Designing a minibinder for a grass pentatricopeptide repeat protein

Our target is a pentatricopeptide repeat-containing protein from Poaceae, possibly a single domain of it: MVLERNTKCCLSAPAGATVFECLMEAGKLDEVYRLMWRMIDQGIVLDTISCSCIFEALCEAGRTADANQLRVFAKEKGFEADGETYCMLVQGFGRQGKRKEGKAVLDEMLDLGFIPNIASYNRLLGGLHK

We start from this 89-residue minibinder: MLEERLEELEEKMKELVEEGDPDDLEKFMDYFEEYVKVYRKMNGLSKKDKIYVKIVYNSKKNYAIINFTFPGLPPRELVFSRNPEEFLQ

Backbone model:
Amino acid sequence: MVLERNTKCCLSAPAGATVFECLMEAGKLDEVYRLMWRMIDQGIVLDTISCSCIFEALCEAGRTADANQLRVFAKEKGFEADGETYCMLVQGFGRQGKRKEGKAVLDEMLDLGFIPNIASYNRLLGGLHK
Amino acid sequence: MLEERLEELEEKMKELVEEGDPDDLEKFMDYFEEYVKVYRKMNGLSKKDKIYVKIVYNSKKNYAIINFTFPGLPPRELVFSRNPEEFLQ
Repeated sequence: MVLERNTKCCLSAPAGATVFECLMEAGKLDEVYRLMWRMIDQGIVLDTISCSCIFEALCEAGRTADANQLRVFAKEKGFEADGETYCMLVQGFGRQGKRKEGKAVLDEMLDLGFIPNIASYNRLLGGLHK
Repeated sequence: MLEERLEELEEKMKELVEEGDPDDLEKFMDYFEEYVKVYRKMNGLSKKDKIYVKIVYNSKKNYAIINFTFPGLPPRELVFSRNPEEFLQ
């Protein structure tokens, strides 16, 4: 590719695996975490699907604390996570038996105005207390 | 000099993709991160100017595609491929 132009920007990002999906499939979660951290630090914002996949992969691997650190760092850089991300973190901490951490995230979620309906709230709170 | 550095970084990324070594993904990303730094300098931008990015990397088929946008600037697409004609209209 010689020089990019706006006309060449008409080529769509195809259905190929993203860099993060490739690393996650290779079982390289440490590299995913470090790369995501560097992206946030440099003001590089990934697409929503990639972000959701990264948070989900970390939480499922029992690395909810790392996922939450990424969220906090992103917030310091001016990016607020959505309610889905907060729910994912609360559920991840609940699965790991980390009640204090999960409760802190849940409280922050509510303070931001991400207020789930009563059934969803009870499910999240129940997951923290089992 | 900044344009020359961008061209150099594009060539380095192209060489990695053409070789198709899956272990070169980290080097590819290192070059892209530097590309963003240089691109910001050329346009009077900083880290506070967010860049929205999607990166596709396929070492087996020897291509990578980066779509990126800074708010207020036209979207850009970088295509790295052995067969770049396959990605043009």

The structures and binding effects here are all predicted by computation, and none is an experimental result.

Let us begin with the site. The binder's second helix lies across a nonpolar patch formed by target Val19, Leu23, Leu35 and Met39, and reaches polar Arg38 and Gln42. Its first strand makes backbone hydrogen bonds to target Gly43 and Val45 at one end and Ala17 and Val19 at the other, while its third strand meets target Glu4. Each round makes substitutions in the current lead, the best design so far, and is compared with it.

1. Y57L/Q89W is computed to be unfavorable, so the starting design remains the lead. Leu57, on the first strand, keeps the backbone bond to target Ala17 and adds contact with Val19, while Trp89 loses a marginal contact with target Leu11. Elsewhere some hydrogen bonds form, but binder Met29 leaves target Val19 and binder Glu33 loses its hydrogen bond to Gln42. Those losses may outweigh the gains.

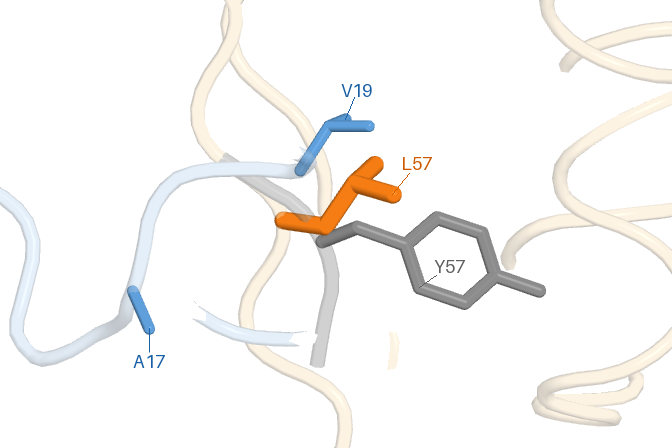
Y57L beside target Ala17 and Val19, with the old side chain gray, the new one orange and the target's residues blue. These views use one predicted model apiece and draw its polar contacts as dashes; some don't hold up in repeat predictions, and the text doesn't count them.

2. Next comes L25K/F87H, also computed to be unfavorable. Leu25, on the second helix, rests against target Val19 and Leu23, whereas lysine meets Cys22 instead. His87 gives up the phenylalanine's contact with target Leu11, and the binder shifts. Replacing nonpolar side chains with polar ones plausibly costs packing, though we cannot divide the blame.

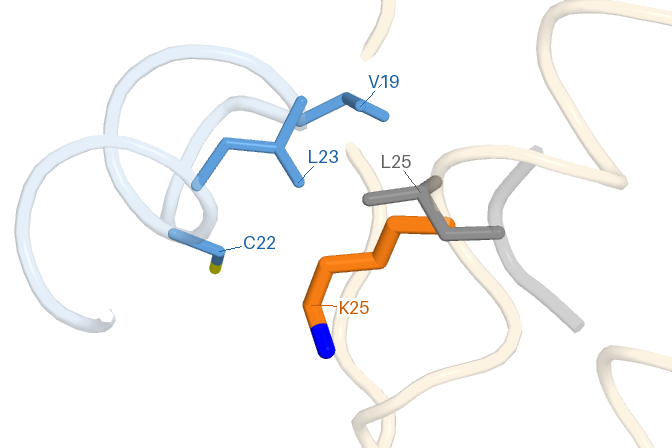
L25K with target Val19, Cys22 and Leu23.

3. R76S/L78R is computed to be favorable, and both substitutions enter the current lead. On the third strand, Ser76 gives up the arginine's packing and salt bridge with target Glu4, while Arg78 lies against Glu4 as leucine did. Binder Tyr57 also gains contact with target Val19. Perhaps position 78 presents a positive charge to the glutamate better, but neither change is tested alone.

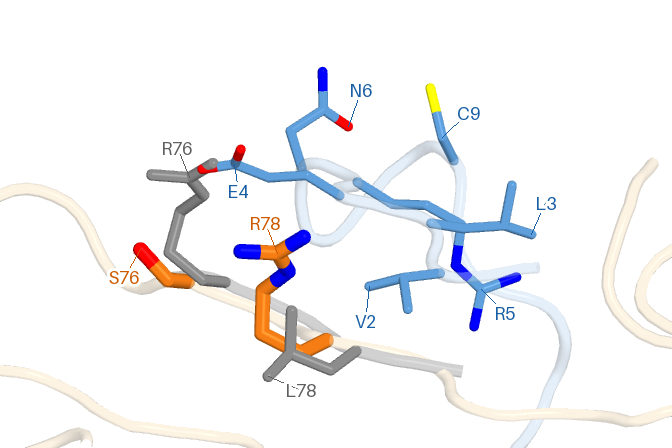
R76S/L78R with target Val2 through Asn6, and Cys9.

4. For P22V/N67E the computed effect is favorable, and we carry both forward. Pro22 has no lasting target contact, but Val22 grazes target Cys22, Leu23 and Ala26. Position 67, on the second strand, stays out of the interface, and binder Tyr57 picks up target Cys22. A little extra nonpolar contact may help, as might an effect within the binder itself.

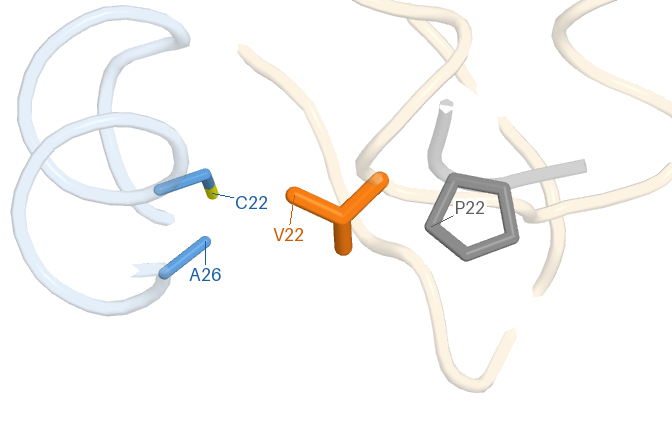
P22V near target Cys22 and Ala26.

5. K54S/E77K is computed to be neutral, leaving the lead unchanged. Ser54 touches target Asp47 just as lysine does. Reversing the charge at 77 removes a salt bridge to target Arg5, and the binder's first helix loses contacts with target Met1 and Val2. Apparently these contacts are dispensable, unless the serine compensates.

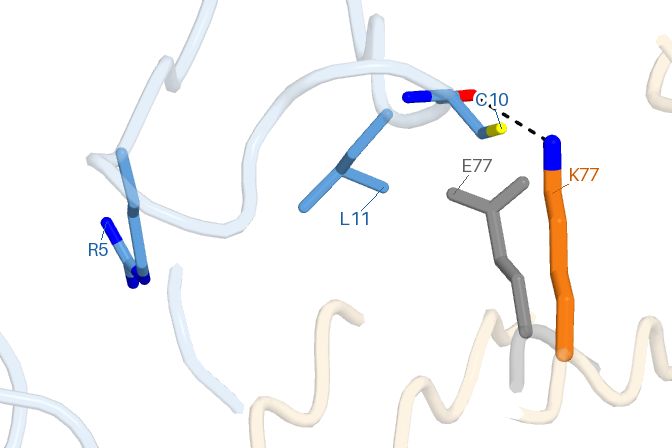
E77K with target Arg5, Cys10 and Leu11.

6. With K50R/Q89N we see no appreciable computed change, and the lead stays. In the loop, Lys50 lies against target Gly43, Val45 and Phe79; arginine keeps the last two and hydrogen-bonds to the backbone of target Lys77. Position 89 only brushes the target either way. One long, positive side chain seems to stand in for another.

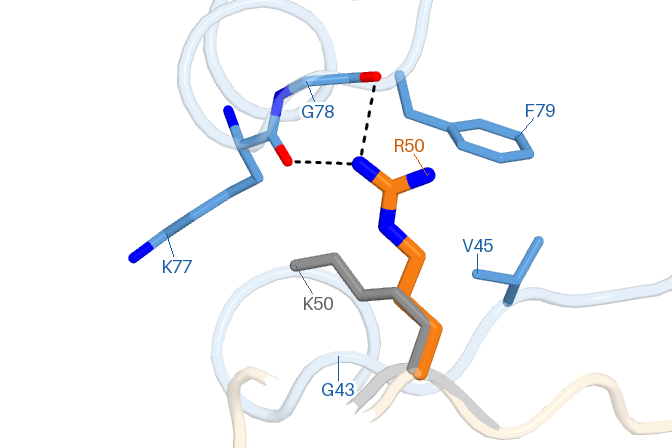
K50R among target Gly43, Val45, Lys77, Gly78 and Phe79.

7. The pair Y52E/Y57F is computed to be unfavorable and is dropped. Tyr52 sits against target Val45, which glutamate scarcely reaches. Phe57 retains the backbone bond to target Ala17 and the contact with Cys22, but loses Val19. A carboxylate is a poor partner for valine, although this round alone cannot tell us which loss matters.

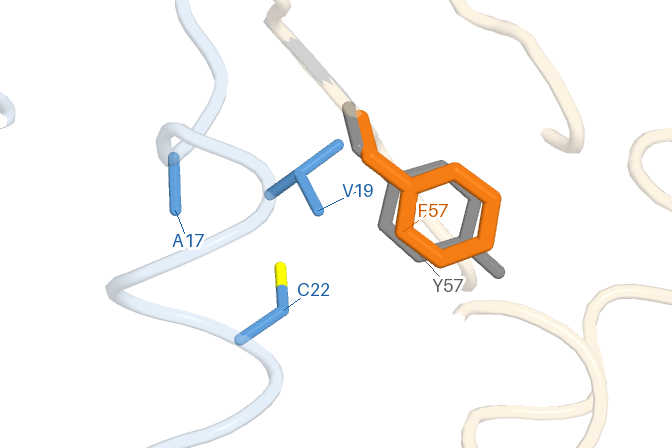
Y57F with target Ala17, Val19 and Cys22.

8. K54S/Q89N comes out neutral in the computation and is not adopted. Serine again preserves the contact with target Asp47, and Asn89 loses the glutamine's faint contacts with target Cys10 and Ser12. Each substitution has now appeared in two neutral pairs, suggesting that neither original side chain contributes much.

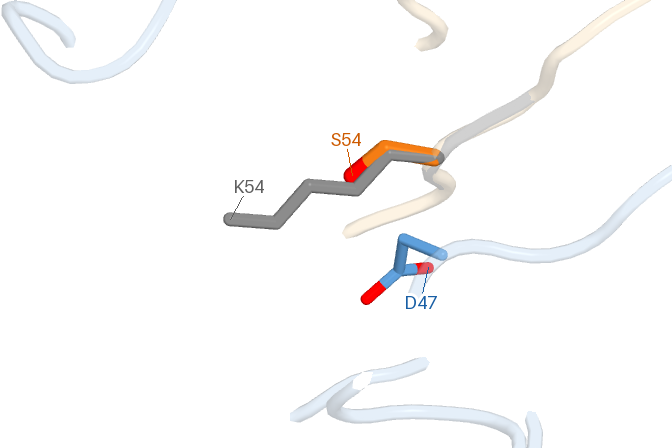
K54S beside target Asp47.

9. I51V/Y57F is likewise computed to be neutral, so the lead holds. Val51 keeps the isoleucine's backbone bonds to target Gly43 and Val45 and its packing against Ile44. Phe57 again keeps target Ala17 and Cys22 while losing Val19. Since phenylalanine is tolerated here, Y52E becomes the likelier cause of the setback in round 7.

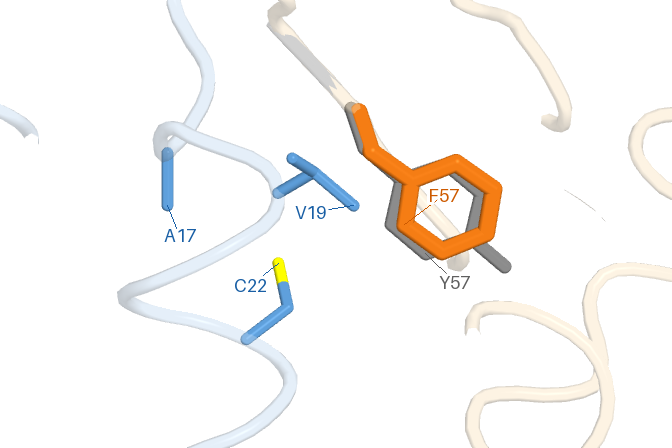
Y57F alongside target Ala17, Val19 and Cys22.

10. R40Y/S81Y is computed to be strongly unfavorable. In the lead, Arg40 reaches from the second helix to hydrogen-bond with the backbone of target Gln42 and Gly43, while Ser81 just grazes target Met1. The variant cannot be placed reliably, so we have no new contacts to read. Losing the arginine's hydrogen bond donors could be responsible, as could the bulk of either ring.

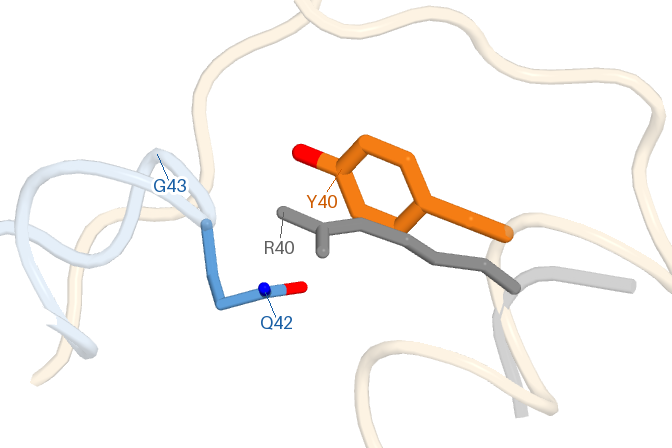
R40Y with target Gln42 and Gly43.

11. The computed effect of R78K/S81T is neutral, and we keep the lead. There Arg78 now forms a salt bridge with target Glu4, but neither Lys78 nor Thr81 holds a steady target contact. Some packing against target Met1 and Val2 also disappears. This cautions us against crediting the gain in round 3 to a particular bond with Glu4.

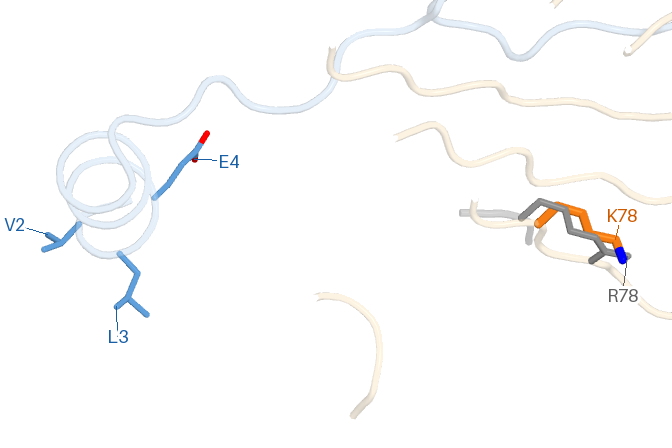
R78K beside target Val2, Leu3 and Glu4.

12. For Y57E/Y63S, the computed result is strongly unfavorable. The lead sets Tyr57 against target Val19 and Cys22, and Tyr63, on the second strand, against target Pro14. No dependable binding arrangement emerges for the variant. Exchanging two rings for a charged side chain and a small polar one probably strips away useful packing.

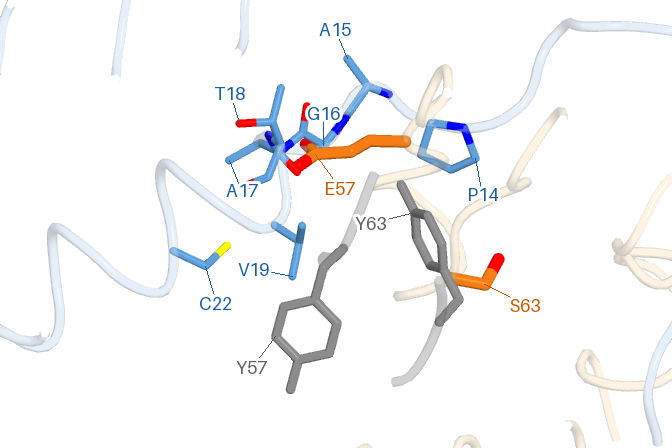
Y57E/Y63S laid onto the lead's pose, with target Pro14 through Val19, and Cys22.

13. D30E/I51Q is computed to be unfavorable by a wide margin. Asp30 forms a salt bridge with target Arg38, which the longer glutamate fails to keep despite its identical charge. Gln51 retains the backbone bonds but no longer rests against target Ile44, and contacts along the binder's second helix rearrange. Side chain length at 30 and nonpolar character at 51 may both matter.

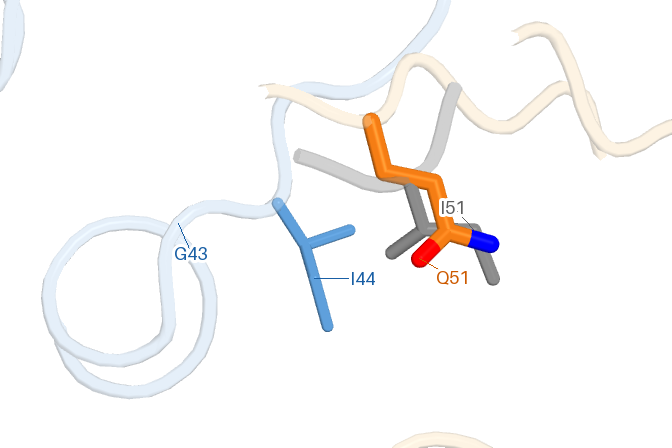
I51Q with target Gly43 and Ile44.

14. V56S/Y57M, too, is computed to be strongly unfavorable. Val56 lies against target Gly16, whereas serine only skims Ala17 and Thr18. Met57 keeps the bond to target Ala17 and the contact with Val19 but loses Cys22, and binder Leu25 also leaves Val19. Valine suits a strand and a ring is more rigid than methionine, so either change might loosen this region.

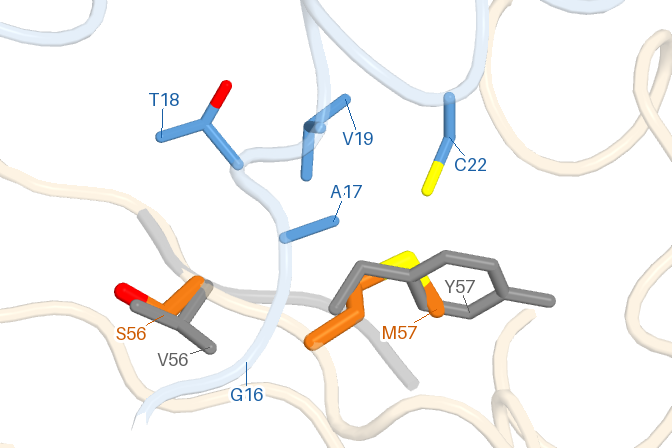
V56S/Y57M with target Gly16 through Val19, and Cys22.

15. With L25E/E33D, the computation gives a sharply unfavorable result. In the lead, Leu25 covers target Val19 and Leu23, while Glu33 makes a salt bridge to target Arg38 and a hydrogen bond to Gln42. The variant's placement is uncertain, but we can infer two possible costs: a charge facing a nonpolar patch, and an acid too short to reach both partners.

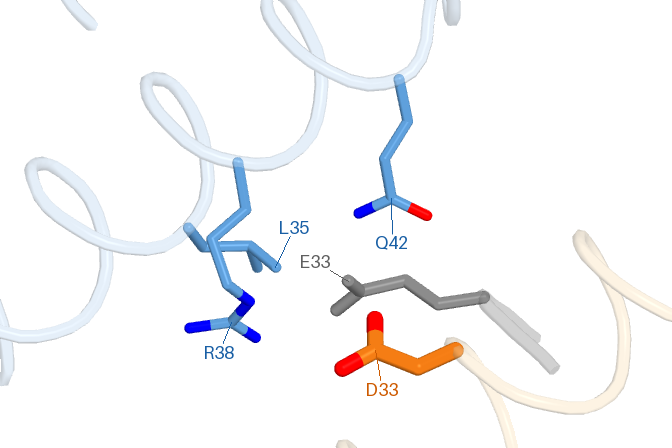
E33D laid onto the lead's pose, with target Leu35, Arg38 and Gln42.

16. M29Q/I55L is computed to be highly unfavorable. Binder Met29 and Ile55 converge on target Val19 from helix and strand; the methionine also touches target Leu35, and the isoleucine bonds to Val19 through its backbone. With no trustworthy model of the new interface, we can only suspect that glutamine is too polar, or that leucine's different branching fits poorly.

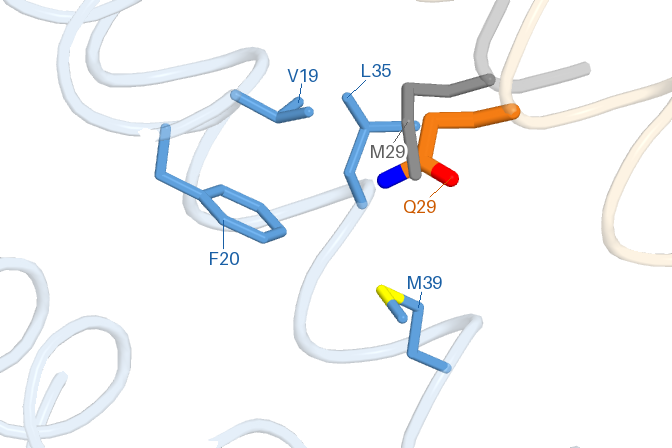
M29Q among target Val19, Phe20, Leu35 and Met39.

17. L25K/E26D has a large unfavorable computed effect. Besides Leu25 on target Val19 and Leu23, the lead has Glu26 paired with target Lys28, close to the like charge of target Glu31. The variant finds no convincing position on the target. Aspartate may fall short of Lys28, but notice that every pair placing a charge at 25 has lost ground.

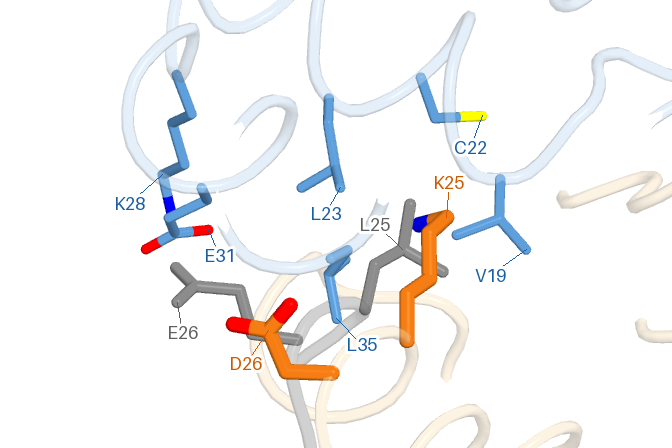
L25K/E26D with target Val19, Cys22, Leu23, Lys28, Glu31 and Leu35.

18. M29D/R78L is computed to be strongly unfavorable. It replaces the methionine lying on target Val19 and Leu35 and the arginine paired with target Glu4, and the new contacts cannot be assigned with confidence. Because losing the Glu4 contact is tolerated in round 11, an acid in the nonpolar patch is the likelier problem.

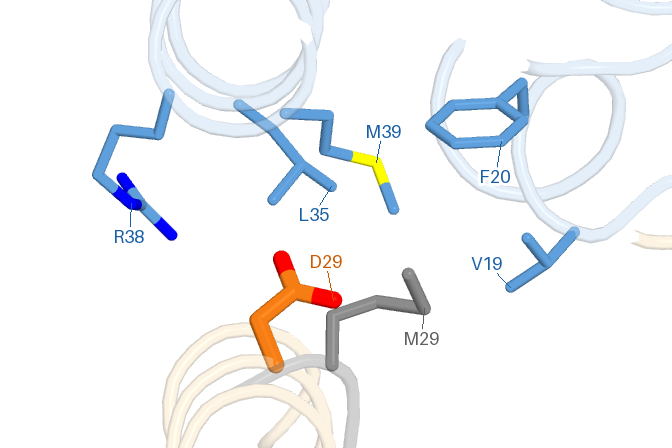
M29D laid onto the lead's pose, with target Val19, Phe20, Leu35, Arg38 and Met39.

The best design overall is therefore the lead from round 4, carrying P22V/N67E/R76S/L78R. It is computed to be favorable relative to the start, and its interface is predicted with confidence.

Here is its sequence: MLEERLEELEEKMKELVEEGDVDDLEKFMDYFEEYVKVYRKMNGLSKKDKIYVKIVYNSKKNYAIIEFTFPGLPPSERVFSRNPEEFLQ

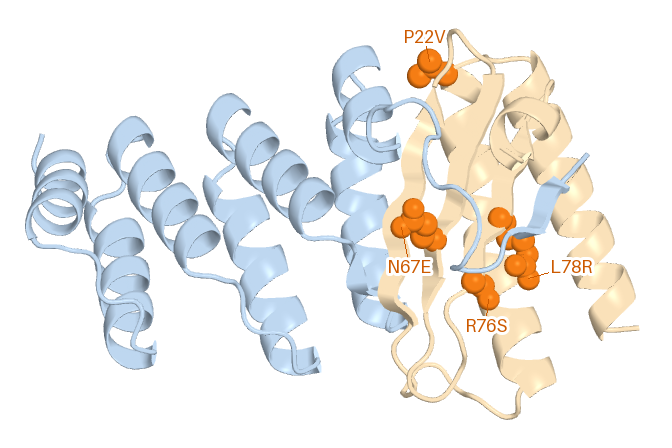
The final complex, with the target pale blue, the binder pale orange and the side chains that differ from the start as orange spheres.

So what does this target want from a binder? Remembering that every substitution comes with a partner, we can say that the predictions favor nonpolar cover over target Val19, Leu23 and Leu35, supplied by binder Leu25, Met29 and Ile55. Along the first strand, they favor backbone pairing supported by side chain packing: isoleucine or valine at 51 against target Ile44, tyrosine at 52 against Val45, valine at 56 against Gly16, and an aromatic ring at 57 near Cys22. Binder Tyr63 adds a neighboring ring against target Pro14.

Around that core, the predictions favor keeping polar side chains with the reach to meet their partners: binder Glu26 for target Lys28, Asp30 and Glu33 for target Arg38, and Arg40 for the target backbone at Gln42 and Gly43. Binder positions 50, 54, 77 and 89 appear more forgiving, and 78 accepts lysine. What the predictions disfavor is charge or polarity at the nonpolar positions, and loss of the rings. Even conservative exchanges, such as aspartate for glutamate or leucine for isoleucine, deserve caution at the center of this interface.